Side-chain substitutions in a minibinder against a Trichogramma SKP1 protein

The binder covers a mostly helical surface in the C-terminal half of its target, the SKP1 component POZ domain-containing protein from Trichogramma. Leucines and aromatic residues lie there among acidic and polar side chains. The binder has 63 residues and three helices. All structures and outcomes described here come from computation, and none has been measured.

Target sequence: MIIHLKSSDGVIFDLDLSIAKRSGMIKTMIESLGEDYLDEALPLIKIKSNVLKKVIEFATHYKNTPIKEDGESRQITEWDKNFLKIDLETLLDLTDIANYLDMKDLLDYATDAVSKWFAGKSPDAMKEASISFDPNQSKDSSSSTSPASR

Starting binder sequence: DEETIEEAMLLLIKRFSKRPFRELLRKVKKEAKEAANGEEDEEAIEELETVADVLEELVEEMQ

A model of the two together, with the target as the first chain:
Amino acid sequence: MIIHLKSSDGVIFDLDLSIAKRSGMIKTMIESLGEDYLDEALPLIKIKSNVLKKVIEFATHYKNTPIKEDGESRQITEWDKNFLKIDLETLLDLTDIANYLDMKDLLDYATDAVSKWFAGKSPDAMKEASISFDPNQSKDSSSSTSPASR
Amino acid sequence: DEETIEEAMLLLIKRFSKRPFRELLRKVKKEAKEAANGEEDEEAIEELETVADVLEELVEEMQ
């Protein structure tokens, strides 16, 4: 059975119902609406098409893999590494949307990719950035005062 | 490199809800603990602990 998902920017994606139900949020939504309402596109008002495309790619790739339990560890594959080779802004959006969609596998993989991005930074660069960082000021004035440090 | 880190920190504050951010912090702390137990050198352990400290301060600024 094919269903239709509509992104916040109006792009419609067609996918198998079983793949869509890998999202805990979408599964609950479909169960609440009933199958009679699935002829129309299901609007996902918080999710832009670039992020929704990545969500669908992940769910499709793992369509035959059991959804793992909380705290269960799994190995990162070459496919996972290539899937997550995206710009940081999209990776962060994907991470936040994985939580919104209740996709624990995707959340786990995406947060691991973000953690690795930060873990690869030098301690001196991390300390310098944190000293100069002030989220309440414009970027151009961030060089003047350290918030907490030595 | 520092500009890129500042951009990432700003994006985290603007884009993440608290739950994904806490999951991120948990993963960094887990990696630091495993490095300490896995006989990694002191420099590698310091790198991970510095990342964890910076991210923890950033989470507090999301308030």

Each trial is built on and compared with the current lead, initially the starting design. Substitutions are always in the binder, and every residue cited with a number above 63 belongs to the target.

Trial 1. With p.Ile5Phe/p.Glu6Tyr/p.Val51Trp, predicted binding is weaker, and the lead stands. Ile5, in helix 1, rests against target Lys121, Ala125, Met126 and Ala129, while Glu6 meets Phe133. Val51, in helix 3, touches Phe118 and Met126. The variant cannot be placed reliably on the target. Three larger aromatic side chains may crowd these contacts, but their effects cannot be separated.

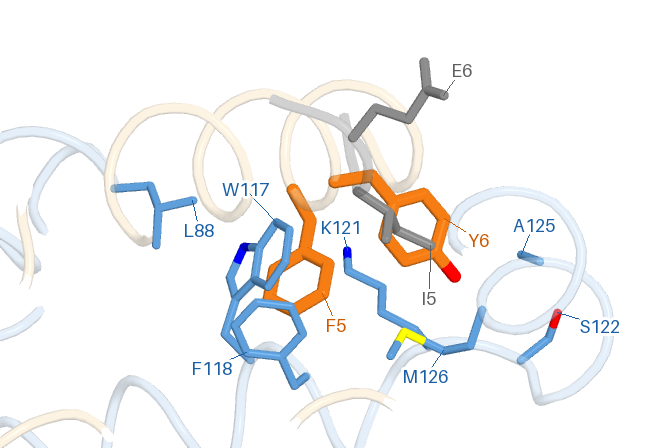
Binder p.Ile5Phe and p.Glu6Tyr overlaid on the earlier pose near Phe118, Lys121 and Met126, with old side chains gray, new ones orange and target residues blue. Each close-up shows one of several predicted models, with close polar atoms joined by dashes; the text goes by what most predictions agree on, which may be fewer bonds.

Trial 2. The p.Leu11Ile/p.Phe16Arg variant is a much poorer predicted binder and is dropped. In the lead, Leu11 of helix 1 contacts target Glu89 and Leu92, and Phe16, in the following loop, covers Leu92 and Thr95. No dependable binding position emerges for the variant. A charge in place of the ring and a change in branching could each disturb the nonpolar cover over Leu92.

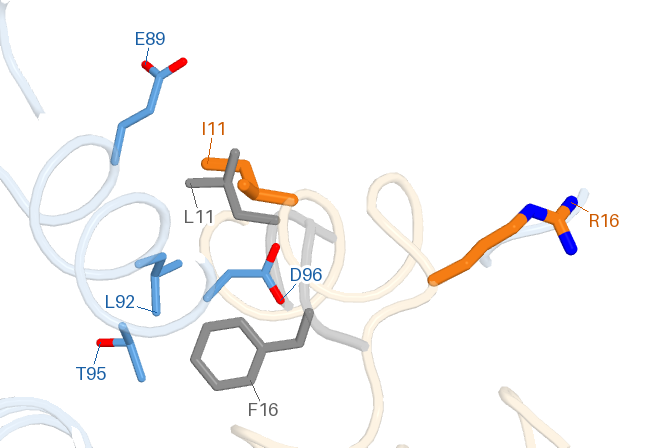
Binder p.Leu11Ile and p.Phe16Arg overlaid on the earlier pose, with target Glu89, Leu92, Thr95 and Asp96.

Trial 3. On its own, p.Leu11Met is predicted to be helpful, and the variant becomes the current lead. Met11 keeps target Glu89 and Leu92 and also reaches Leu88, probably because its unbranched chain is longer and more flexible. The binder settles differently: Met9 meets Phe118 and Ser17 hydrogen-bonds to Asn99, while Ile5 leaves Ala125 and Met126.

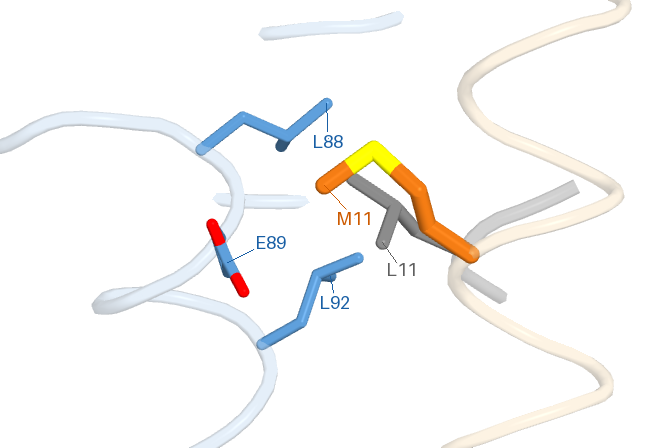
Binder p.Leu11Met beside target Leu88, Glu89 and Leu92.

Trial 4. Computed binding goes down sharply with p.Ala44Asp/p.Leu48Ile, so neither substitution is kept. Both lie in helix 3, where Ala44 has no consistent target partner and Leu48 sits against target Phe118 and Ala119. The variant's placement is uncertain. Aspartate may be unwelcome beside this nonpolar patch, or isoleucine may fit it less well than leucine.

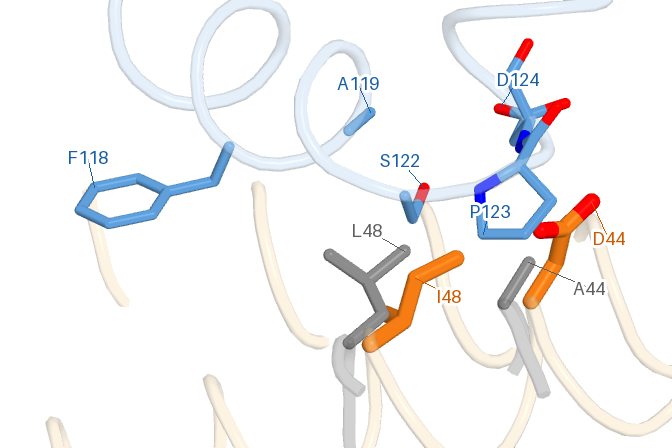
Binder p.Ala44Asp and p.Leu48Ile overlaid on the earlier pose, with target Phe118, Ala119, Ser122 and Pro123.

Trial 5. The combination p.Glu3Thr/p.Arg15Lys/p.Glu23Tyr leaves predicted binding about the same and is not adopted. Thr3, near the N terminus, retains target Leu88 and Trp117, and Lys15 preserves the arginine's salt bridges to Glu89 and Asp93. In helix 2, Tyr23 extends the glutamate's contact with Thr111 to Leu107 and Asp108, hydrogen-bonding to the latter. However, the binder moves, and the Met11–Leu88, Met9–Phe118 and Ser17–Asn99 contacts disappear. Gains and losses may cancel.

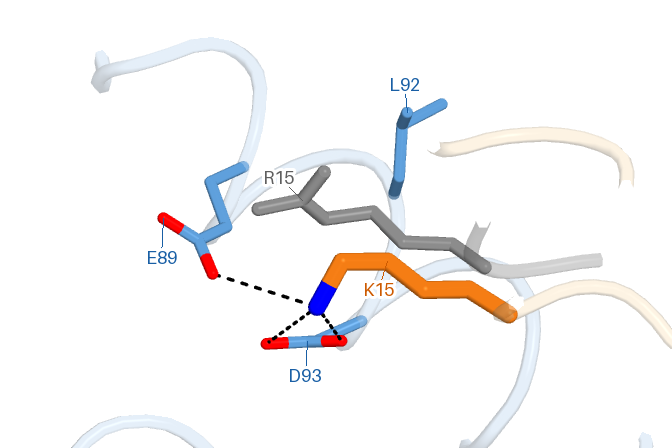
Binder p.Arg15Lys with target Glu89, Leu92 and Asp93, the old binder overlaid on the new pose.

Trial 6. With p.Met11Phe/p.Arg15Lys/p.Phe16Leu, the design is expected to be a far weaker binder, and the lead is unchanged. All three original residues touch target Leu92, and the variant has no trustworthy bound arrangement. Since Lys15 was accommodated in trial 5, suspicion falls more on the rigid ring at 11 or the loss of the ring at 16, though neither is tested alone.

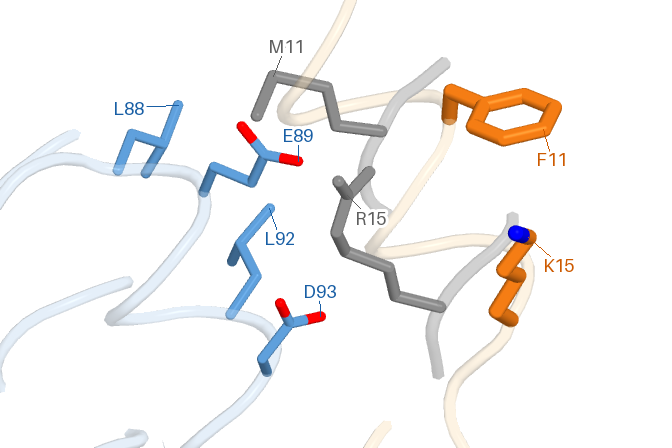
Binder p.Met11Phe and p.Arg15Lys overlaid on the earlier pose, with target Leu88, Glu89, Leu92 and Asp93.

Trial 7. Together, p.Met11Ile/p.Arg19Thr/p.Lys27His are predicted to be very harmful and are discarded. In helix 2, Thr19 still touches target Asn99, and His27 hydrogen-bonds to Asp108 and Thr111 but lacks the lysine's salt bridge. The larger change is in helix 1: Ile11 abandons Leu88, Glu89 and Leu92 for Ser130, and Ala8 loses Trp117 and Phe118. Displacement of this helix plausibly explains the decline. Isoleucine at 11 also featured in trial 2, again with another change.

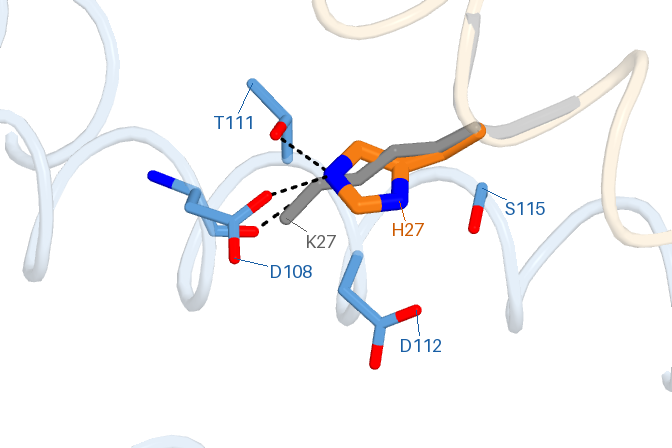
Binder p.Lys27His with target Asp108, Thr111 and Asp112, the old binder overlaid on the new pose.

Trial 8. The p.Asp1Ser/p.Glu3Thr/p.Glu23Tyr variant is a better predicted binder and takes over as the current lead. Position 1 has no lasting target contact before or after. Thr3 keeps target Leu88 and Trp117 and adds a backbone hydrogen bond to Lys121, while Tyr23 spreads across Leu107, Asp108 and Thr111. Removing three negative charges may also suit this acidic surface. Thr3 and Tyr23 brought no net gain in trial 5, so their value appears to depend on the accompanying changes.

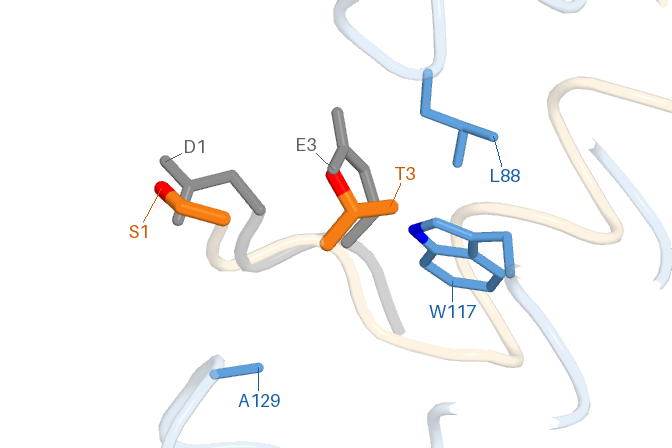
Binder p.Asp1Ser and p.Glu3Thr with target Leu88, Trp117 and Ala129, the old binder overlaid on the new pose.

Trial 9. Predicted binding is much weaker with p.Arg15Trp/p.Ser17Tyr/p.Val28Thr, and the set is rejected. In the lead, Arg15 pairs with target Glu89 and Asp93, loop residue Ser17 hydrogen-bonds to Asn99, and Val28 of helix 2 touches Ser115. The variant cannot be positioned with confidence. Tryptophan cannot form those salt bridges, and tyrosine may be too large for the serine's place, but neither explanation is isolated.

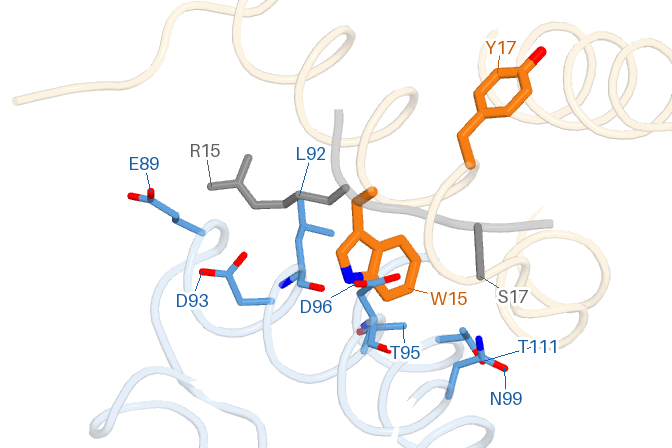
Binder p.Arg15Trp and p.Ser17Tyr overlaid on the earlier pose, with target Glu89, Asp93, Asp96 and Asn99.

Trial 10. Computed binding goes up with p.Gly38Arg/p.Ala44Val, and both enter the current lead. Position 38, in helix 2, makes no persistent target contact as either residue. Val44 rests against target Pro123, which alanine only grazes, a plausible benefit of a larger nonpolar group. Elsewhere, Arg19 gains a salt bridge to Asp102 and a hydrogen bond to the Asn99 backbone. Credit cannot be assigned to either substitution alone.

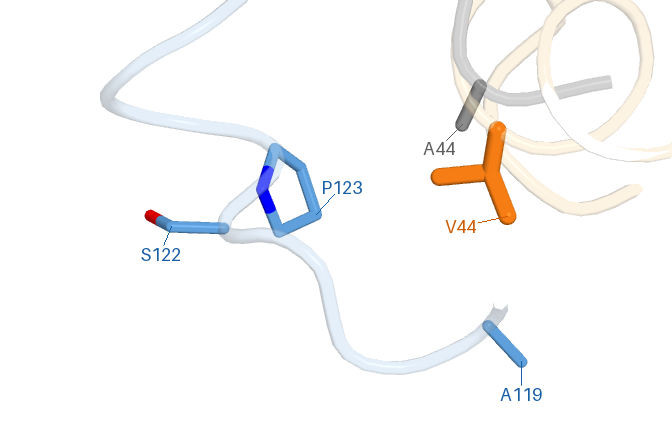
Binder p.Ala44Val beside target Ala119, Ser122 and Pro123.

Trial 11. With p.Arg15Lys/p.Lys27Asn, the design is expected to be a stronger binder, and it becomes the current lead. Lys15 keeps target Leu92 and the Asp93 salt bridge but gives up Glu89. Asn27 trades the lysine's salt bridge for hydrogen bonds to Thr111 and to the side chain and backbone of Asp108, suiting an amide that can both donate and accept. Neighboring Arg26 now supplies a salt bridge to Asp108, and Leu24 gains Thr111, although Met11 loses Leu88.

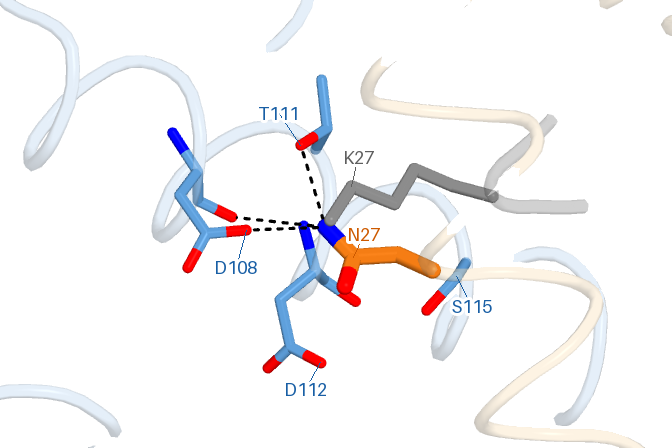
Binder p.Lys27Asn among target Asp108, Thr111, Asp112 and Ser115.

Trial 12. The p.Ser1Gln/p.Asn27Ser variant is a markedly poorer predicted binder and is set aside. Gln1 merely brushes target Lys121. Ser27 still touches Thr111, but replaces the hydrogen bonds to Asp108 and Thr111 with one to Ser115. Arg19 also loses Asp102, Leu107 and the Asn99 backbone. Serine is probably too short to maintain the asparagine's network, though Gln1 may contribute.

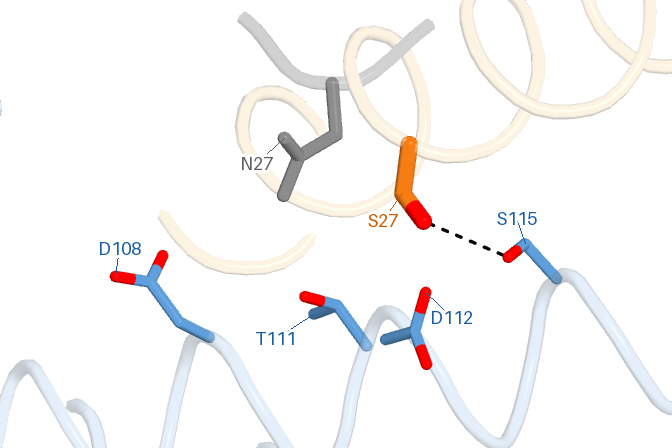
Binder p.Asn27Ser among target Asp108, Thr111, Asp112 and Ser115.

Trial 13. The single substitution p.Met9Leu is predicted to be harmless but offers no clear gain, so Met9 stays. Either side chain reaches from helix 1 to target Phe118, with no changes elsewhere. This contact seems to accept nonpolar residues of similar size.

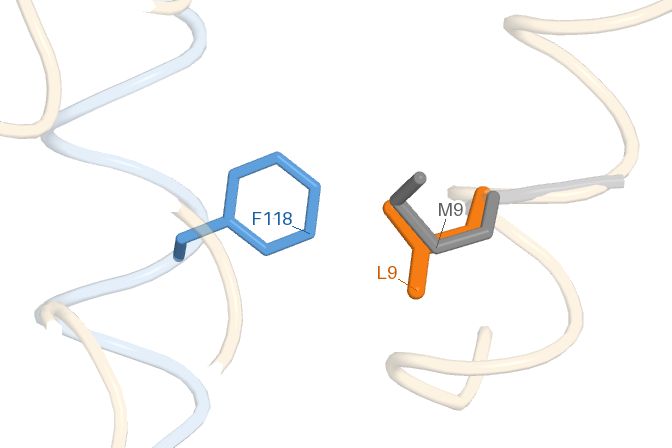
Binder p.Met9Leu against target Phe118.

Trial 14. With p.Glu31Asp, computed binding is essentially unchanged, and the lead keeps Glu31. Both helix 2 acids form a salt bridge to target Lys116 while lying near the like-charged Asp112. The shorter aspartate loses Ala119 and hydrogen-bonds to Ser115 as the binder adjusts. Retaining the charge pair may matter more than chain length.

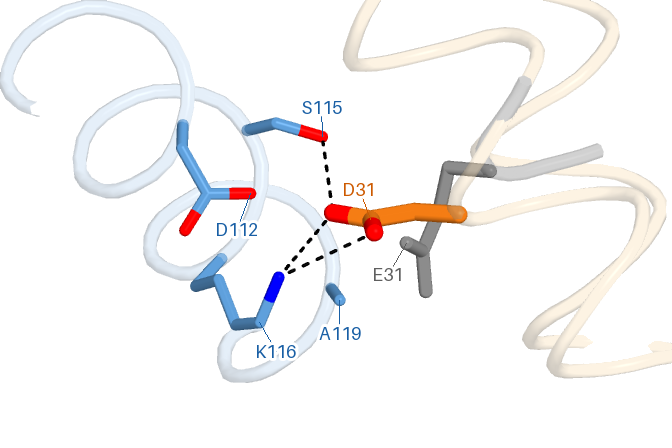
Binder p.Glu31Asp with target Asp112, Ser115, Lys116 and Ala119.

Trial 15. The substitution p.Tyr23Trp is predicted to be harmful and is not retained. Tryptophan keeps target Leu107 and Asp108 but exchanges Thr111 for Lys104. Arg19 and Pro20 both lose Leu107, and Arg19 also loses its bond to the Asn99 backbone. The larger ring appears to unsettle its neighbors, which Lys15's renewed salt bridge to Glu89 does not offset.

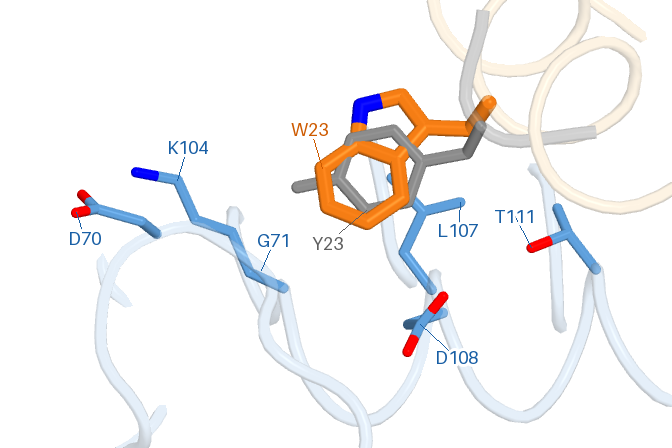
Binder p.Tyr23Trp with target Lys104, Leu107, Asp108 and Thr111.

Trial 16. For p.Tyr23Gln, predicted binding is far weaker, and Tyr23 remains. Glutamine touches target Leu107 and hydrogen-bonds to Asp108 but loses Thr111. The binder repositions, breaking the Thr3–Lys121, Ile5–Phe118 and Lys15–Leu92 contacts. Together with trial 15, this suggests that a tyrosine-sized ring spans the site better than either a larger ring or a flexible polar chain.

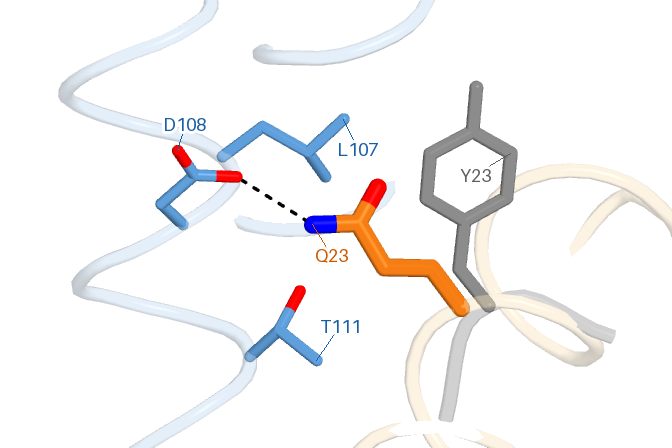
Binder p.Tyr23Gln with target Leu107, Asp108 and Thr111, the old binder overlaid on the new pose.

Trial 17. The reversion p.Asn27Lys makes computed binding go down and is not carried forward. Lysine restores its salt bridge to target Asp108 but forfeits the hydrogen bonds to Asp108 and Thr111. The binder also shifts, drawing Ile5 and Met9 off Phe118. Because only position 27 changes, this supports a real contribution from Asn27 to the predicted gain in trial 11.

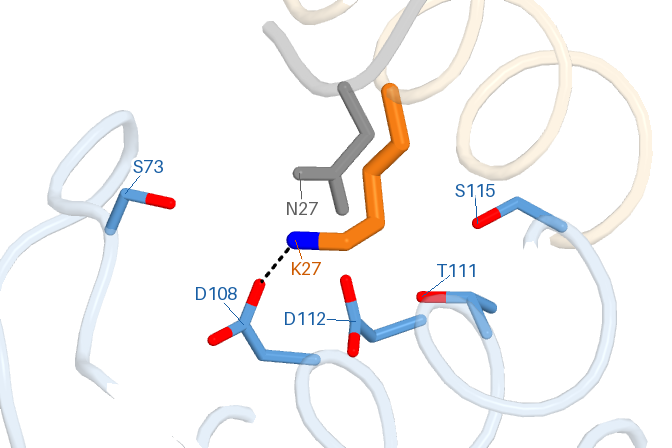
Binder p.Asn27Lys among target Asp108, Thr111, Asp112 and Ser115.

Trial 18. With p.Glu2Thr/p.Glu31Phe, the design is expected to be a much weaker binder, and the lead stands. Thr2 loses a marginal contact with target Met126. Phe31 gives up the Lys116 salt bridge and the Ala119 contact, only skimming Asp112 and Ser115. The binder moves, and Thr3 loses its bond to Lys121. The missing charge pair is a likely cause, consistent with the tolerance of aspartate, but Thr2 cannot be excluded.

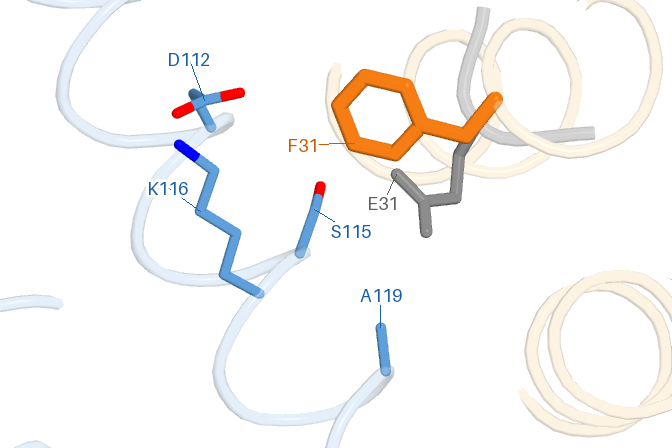
Binder p.Glu31Phe with target Asp112, Ser115, Lys116 and Ala119.

The best design overall is the lead from trial 11, carrying p.Asp1Ser/p.Glu3Thr/p.Leu11Met/p.Arg15Lys/p.Glu23Tyr/p.Lys27Asn/p.Gly38Arg/p.Ala44Val. Its predicted binding is far stronger than that of the starting design, and its interface is modelled with confidence.

Final binder sequence: SETTIEEAMLMLIKKFSKRPFRYLLRNVKKEAKEAANREEDEEVIEELETVADVLEELVEEMQ

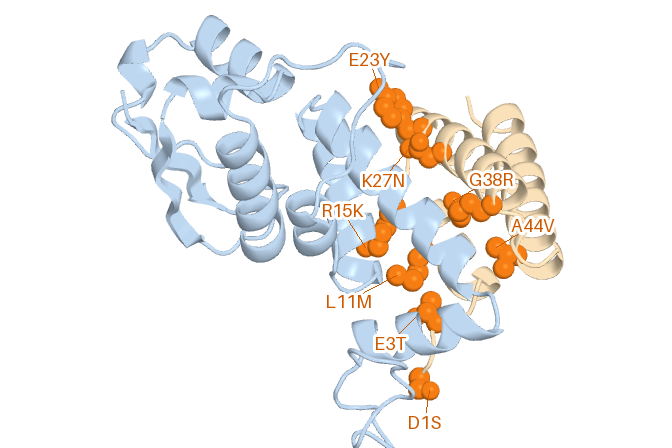
The final complex, with the target pale blue, the binder pale orange and side chains that differ from the start as orange spheres.

For this target, the predictions favor nonpolar cover over two patches. Binder Ile5, Ala8, Met9, Leu12, Leu48 and Val51 surround target Phe118, with leucine equally acceptable at 9. Met11, Leu12 and Phe16 cover Leu92, and methionine is preferred to leucine at 11. Binder Tyr23 lies across Leu107, Asp108 and Thr111, while Asn27 supplies hydrogen bonds to Asp108 and Thr111. At the edges, the favored design has Thr3 by Trp117, Ser17 at Asn99 and Val44 by Ser122.

The predictions also favor complementary charges: basic binder residues at 15, 19 and 26 facing target Asp93, Asp102 and Asp108, and either acid at 31 facing Lys116. They argue against tryptophan or glutamine at 23 and lysine at 27. More tentatively, because these changes came in combination, they disfavor isoleucine or phenylalanine at 11, serine at 27, loss of Phe16, added bulk around Phe118, and aromatic replacements for the charges at 15 and 31.